The target is an EthD domain-containing protein: MTVNATVLYPTEADATFDLDYYLKTHMPLVSKNWSKYGLKSWQVIQYQTAPDGSKPYNIGALLTWESADGLKNALAGEEAATVFGDVPNFSNKSPIFIAGDIVGTS

The starting nanobody, numbered sequentially along its chain: QVQLQESGGGLVQAGGSLRLSCTTSGFTSDFGYLSWFRQAPGEEREFVGRIFLILGATRYADSVKGRFTISRDNAKNTFYLQMNSLKTEDTAVYYCAAKDMLSGDEYWGQGTQVTVSS

This is the structural model for those sequences.
């Protein structure tokens, strides 16, 4: 069963985020290191302000994996230190990381 | 003000089991990892295993794979190293170390002695 991992970077007064680096360097690094574990695709979202005026997250990434075991193996692999260790190069805030089964598509 | 304290070391016979604890205080990062290392007299410190704080993924050295398990209890701010099927070569001082991957800061405990007798 395919799974999603969602990475969210918060909107905070002192938060900085280098979107160009994220798209041109970090996400290709992620693909390079994690494709062997079944990472199929990723999408990066620059969030808009919600209708109630709030914006809890600025940037998100949706990663689609072939299986839960693939995601688990990627996180347990040697490459995880490289992928997560790159975060300070584009963000001064820690991401929120959640995952789950993809239980429906169109 | 980050402090790590290992406990649960002691003397155990080969084939036995032991659970080490690493109690943390002041370490509030959700973006990092906790590692266990060990060091026998006259040897370099050896990686044992690691748990990533995001999603709880674990990684182990080949020498302990299948015998050792890392877990966490968030309510107690404590990480565990469950050691099964112990061998005399597992005798060492065991250290926990925490890393904040955003700041790069790294924190070490004082160590706990594990002695495995034949």
């Amino acid at each position: 069963m395919t799974v999603n991992a969602t990475v969210l970077y918060p909107t905070e007064a002192d938060a900085t985020f280098d979107l160009d680096y994220y798209l041109k360097t970090h996400m290709p690094l992620v693909s390079k290191n994690w494709s062997k574990y079944g990472l199929k695709s990723w999408q990066v979202i620059q969030y808009q302000t919600a209708p109630d005026g709030s914006k809890p997250y600025n940037i998100g990434a949706l990663l689609t994996w072939e299986s839960a075991d693939g995601l688990k193996n990627a996180l347990a692999g040697e490459e995880a230190a490289t992928v997560f260790g790159d975060v300070p190069n584009f963000s001064n805030k820690s991401p929120i990381f959640i995952a789950g089964d993809i239980v429906g598509t169109s | 003000q980050v402090q790590l304290q290992e406990s649960g070391g002691g003397l155990v016979q080969a084939g036995g089991s032991l659970r080490l604890s690493c109690t943390t205080s002041g370490f509030t990062s959700d973006f990092g990892y906790l590692s266990w290392f060990r060091q026998a007299p006259g040897e370099e410190r050896e990686f044992v295993g690691r748990i990533f704080l995001i999603l709880g993924a674990t990684r182990y050295a080949d020498s302990v794979k299948g015998r050792f398990t890392i877990s966490r209890d968030n309510a107690k701010n404590t990480f565990y190293l469950q050691m099964n099927s112990l061998k005399t070569e597992d005798t060492a001082v065991y250290y926990c170390a925490a890393k904040d991957m955003l700041s790069g800061d790294e924190y070490w405990g004082q160590g706990t002695q594990v002695t495995v007798s034949s």

Every judgment about binding here rests on predicted structures, so both contacts and outcomes are computed rather than measured.

## F31Y

F31Y, in the binder's CDR1, is disfavored by the calculation. Phe31 rests against target Phe84 and Pro95. Tyrosine keeps both, reaches Ser94 and Phe97, and hydrogen-bonds to the Pro95 backbone. These added contacts don't explain the loss, though partly burying a hydroxyl may carry a cost.

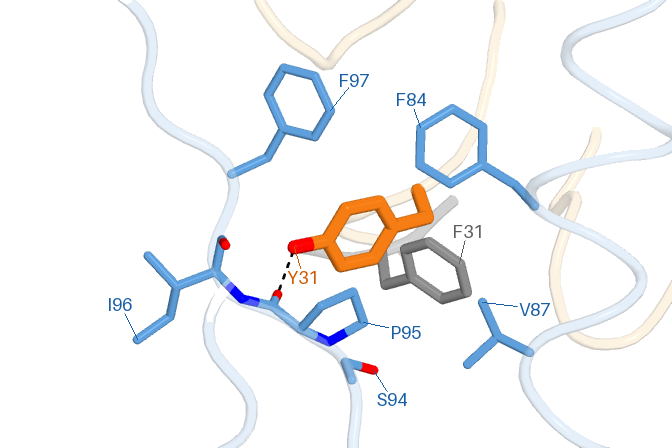
F31Y is shown with the old side chain gray, the new one orange, and target residues, including Phe84, Pro95 and Phe97, blue. Here and below, any dashes link polar atoms that lie close in one sampled model; the description keeps to bonds found in a majority of the models.

## F31M

F31M also comes out behind the starting design in the prediction. The ring that meets target Phe84 and Pro95 is gone, and the design has no reliable placement. Methionine is hydrophobic, but its flexible chain may substitute poorly for a flat ring.

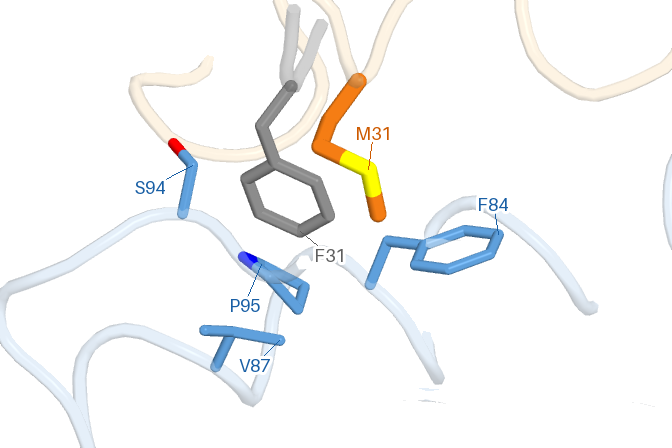
F31M appears beside target Phe84, Val87, Ser94 and Pro95.

## R59N

With R59N, in CDR2, predicted affinity is essentially unchanged, and the starting design remains the template. Arg59 touches target Ala76 and forms a salt bridge with Glu78, whereas asparagine only grazes Ala76. That salt bridge apparently contributes little.

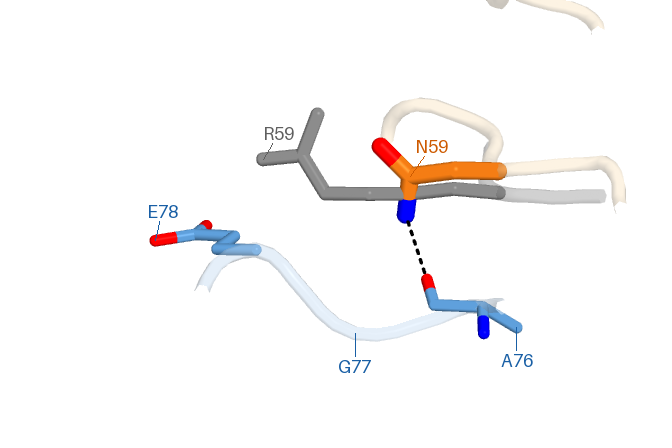
R59N is drawn with target Ala76, Gly77 and Glu78.

## L55G

L55G brings a large predicted loss. In the template, this CDR2 leucine lies against target Leu75, Phe97 and Ala99. Glycine leaves no side chain to cover that hydrophobic patch and may loosen the loop, although the resulting pose is uncertain.

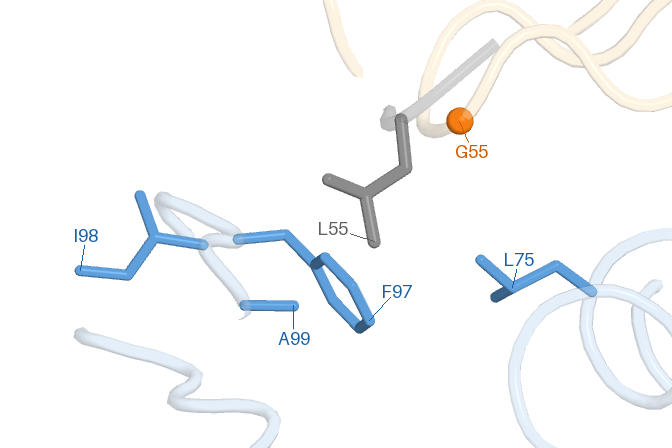
L55G is shown near target Leu75, Phe97 and Ala99.

## M101K

Predicted affinity decreases sharply with M101K, in CDR3. Met101 contacts target Ala81 and Phe84, while the lysine design cannot be placed with confidence. The two side chains have similar reach, so the likely problem is a charge on a nonpolar surface.

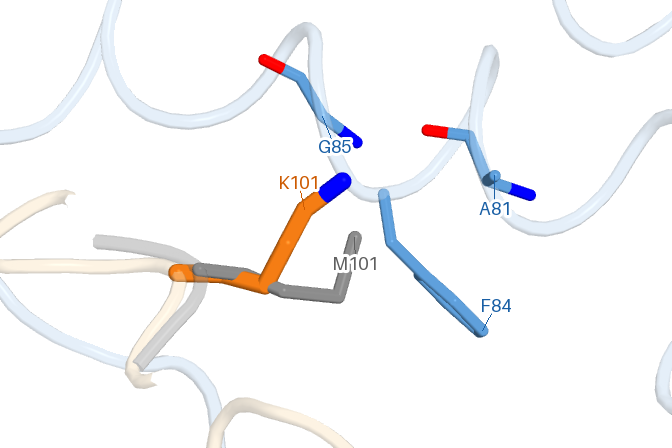
M101K is laid onto the template's pose beside target Ala81, Phe84 and Gly85.

## L55S

L55S makes a poorer predicted binder than the template. No dependable pose emerges, but a small polar serine probably cannot replace leucine against target Leu75, Phe97 and Ala99. As with glycine, the result suggests that nonpolar bulk matters here.

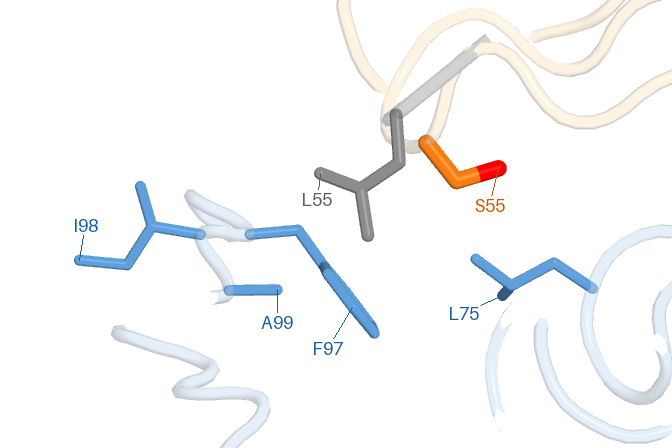
L55S is overlaid on the template's pose near target Leu75, Phe97 and Ala99.

## Y33L

Y33L, in CDR1, comes out ahead in the prediction and becomes the template. Neither tyrosine nor leucine touches the target consistently here. Elsewhere, binder Ile54 gains contact with target Leu75 and binder Ala57 with target Ala76, while binder Leu55 loses target Phe97. The benefit seems indirect, perhaps through a change in how CDR2 settles.

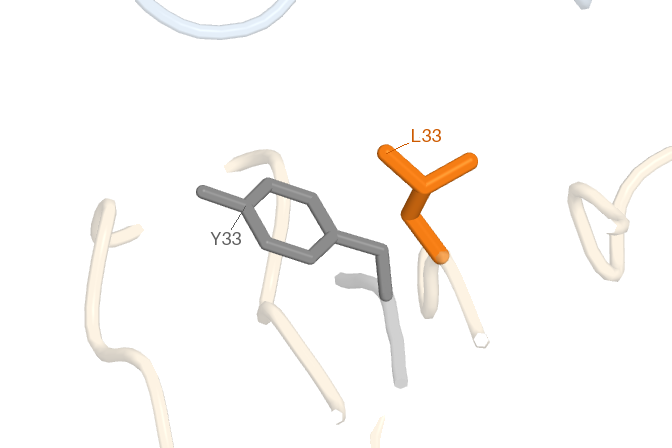
Y33L is shown with no target residue close enough to draw.

## F31G

On the Y33L template, F31G is strongly disfavored by the calculation. Phe31 now meets target Phe84, Pro95 and Phe97, and removing its side chain leaves the binding mode unresolved. Together with tyrosine and methionine, this suggests that the site prefers a plain aromatic ring.

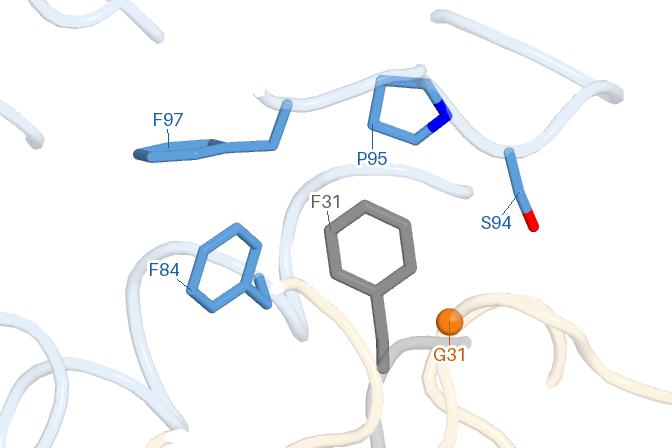
F31G appears with target Phe84, Ser94, Pro95 and Phe97.

## L55W

L55W falls far behind the template in the prediction. Leu55 sits among target Leu71, Leu75 and Ala99, whereas the tryptophan design finds no convincing placement. Its double ring is probably too large. Since smaller replacements also lose, both size and hydrophobicity seem to count.

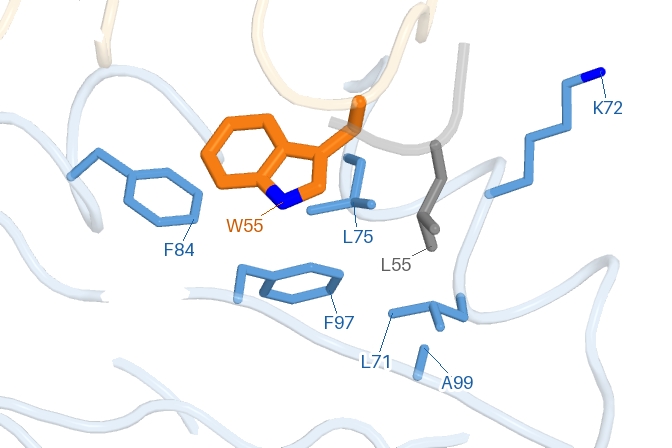
L55W is drawn among target Leu71, Leu75, Phe97 and Ala99.

## F52H

F52H, in CDR2, gives a much poorer predicted binder. Phe52 lies against target Leu75 and Phe84. Histidine's more polar ring may weaken that packing without finding a hydrogen-bond partner, but the pose is too uncertain to tell.

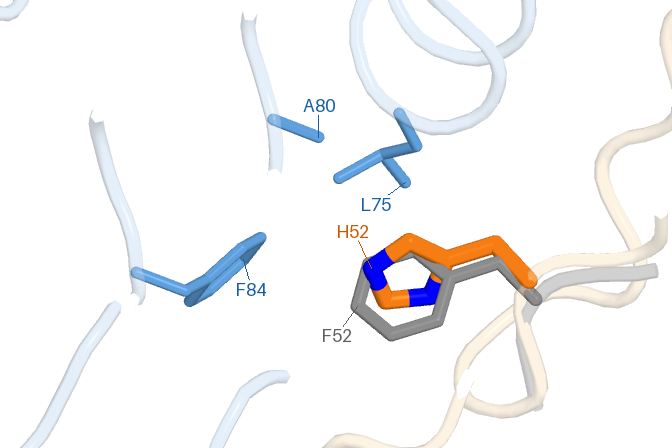
F52H is shown beside target Leu75, Ala80 and Phe84.

## R59H

R59H causes a large predicted loss. Histidine touches target Ala76 just as arginine does, but the binder's pose shifts. The local contact doesn't explain the outcome, and the earlier tolerance of asparagine argues against lost charge as the whole cause.

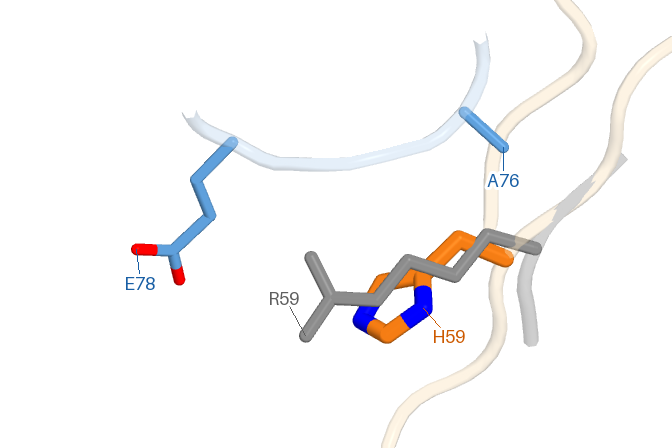
R59H appears next to target Ala76 and Glu78.

## A57H

A57H comes out about level in the prediction and is not carried forward. Ala57, in CDR2, contacts target Lys72, Leu75 and Ala76. Histidine gives up Ala76 but hydrogen-bonds to the Lys72 backbone.

Binder Phe52 trades target Phe84 for Ala76, binder Ile54 picks up Phe84, and binder Arg59 hydrogen-bonds to target Asn73. Meanwhile, binder Leu55 and Met101 lose target Ala99 and Ala81, respectively. The gains and losses plausibly cancel.

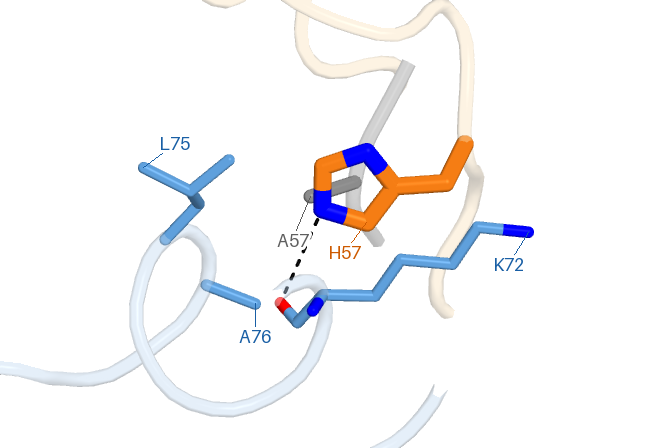
A57H is drawn with target Lys72, Leu75 and Ala76.

## F52L

The calculation strongly disfavors F52L. Leucine keeps the contact with target Leu75 but loses Phe84, which binder Ile54 now touches. Hydrophobic character alone appears insufficient at position 52.

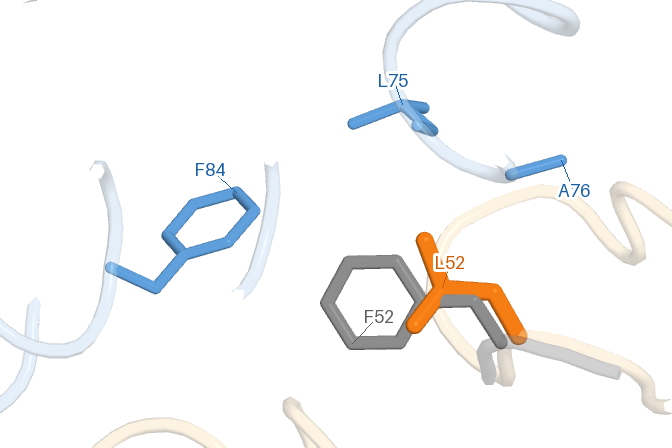
F52L is shown near target Leu75, Ala76 and Phe84.

## I54T

Predicted affinity decreases steeply with I54T. This CDR2 isoleucine spans target Leu75, on a helix, and Phe97, on a strand, while threonine reaches only Phe97. Threonine is similarly branched but shorter and polar, so it probably cannot bridge these hydrophobic side chains.

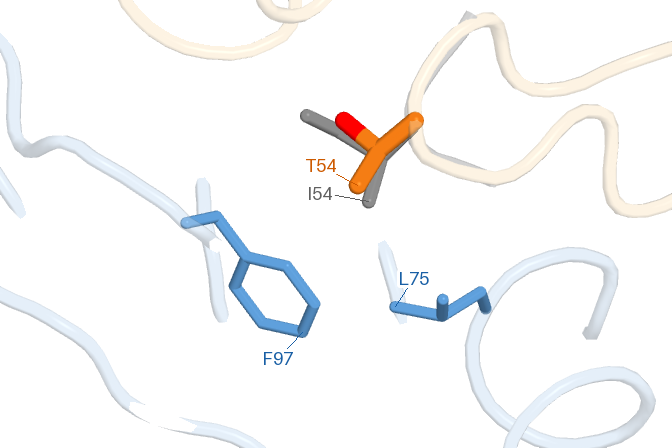
I54T appears with target Leu75 and Phe97.

## L102I

L102I yields a predicted gain and joins Y33L in the template. In CDR3, Leu102 contacts target Phe84, Val87 and Ser94. Isoleucine retains these and adds Pro88. Moving the branch point seems to improve the fit while preserving size and nonpolar character.

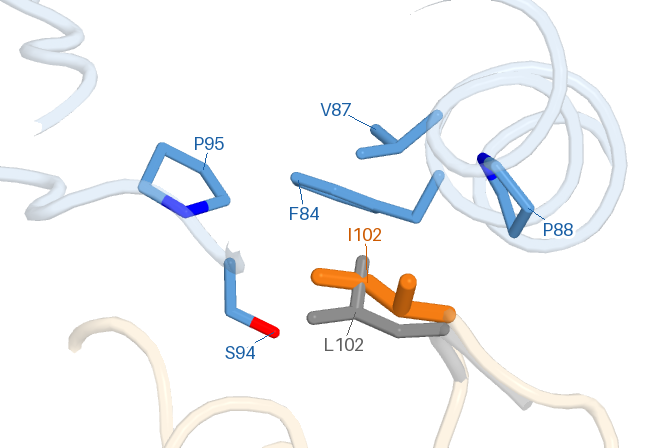
L102I is drawn beside target Phe84, Val87, Pro88 and Ser94.

## F52N

F52N is favored by the calculation over the Y33L+L102I template and is kept. Asparagine gives up the ring's contact with target Phe84, but stays against Leu75 and hydrogen-bonds to its backbone. Binder Ile54 and Met101 gain contact with target Phe84, and binder Arg59 with target Gly77.

Ile54 also reaches Phe84 in the F52L design, so the hydrogen bond is a likelier explanation, with the small amide perhaps achieving a geometry that histidine cannot. Those earlier designs lack L102I, however, so the comparison is imperfect.

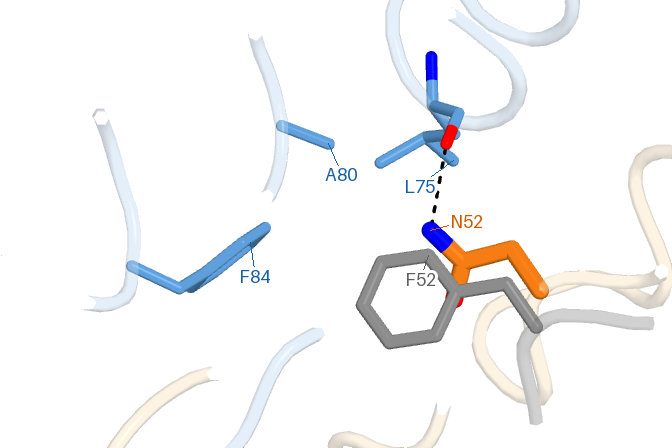
F52N is shown with target Leu75, Ala80 and Phe84.

## The final design and what this target wants

The best design is Y33L+F52N+L102I, a far better predicted binder than the start, with a confidently modelled interface: QVQLQESGGGLVQAGGSLRLSCTTSGFTSDFGLLSWFRQAPGEEREFVGRINLILGATRYADSVKGRFTISRDNAKNTFYLQMNSLKTEDTAVYYCAAKDMISGDEYWGQGTQVTVSS

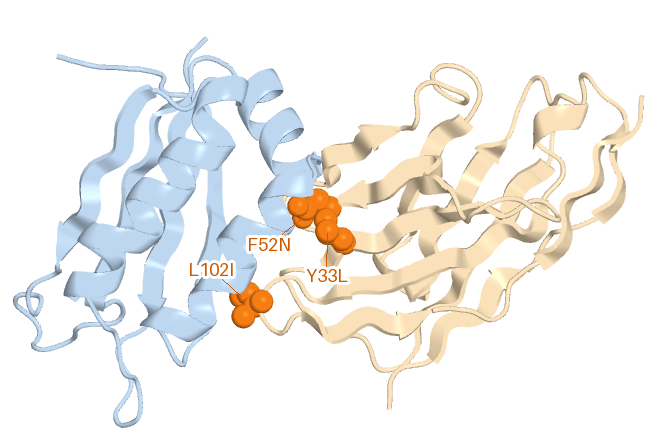
The final complex is shown with the target pale blue, the binder pale orange, and the Y33L+F52N+L102I side chains as orange spheres.

The predictions favor well-fitted nonpolar side chains over target Leu75, Phe84 and Phe97 and their neighbors. On the binder, that means phenylalanine at 31, isoleucine at 54, leucine at 55, methionine at 101, and isoleucine in preference to leucine at 102. Leucine at 33 appears to help indirectly.

At binder position 52, they favor a small amide that bonds to the target backbone. In the final model, binder Arg50 also hydrogen-bonds to the target's Ala76 backbone and forms a salt bridge with Glu78, though no replacement tests it, and the backbones of binder Met101 and target Gly85 share a hydrogen bond. There is some latitude for histidine at 57 and asparagine at 59.

The calculations argue against tyrosine, methionine or glycine at 31, histidine or leucine at 52, a shorter polar residue at 54, very small or very bulky residues at 55, histidine at 59, and lysine at 101.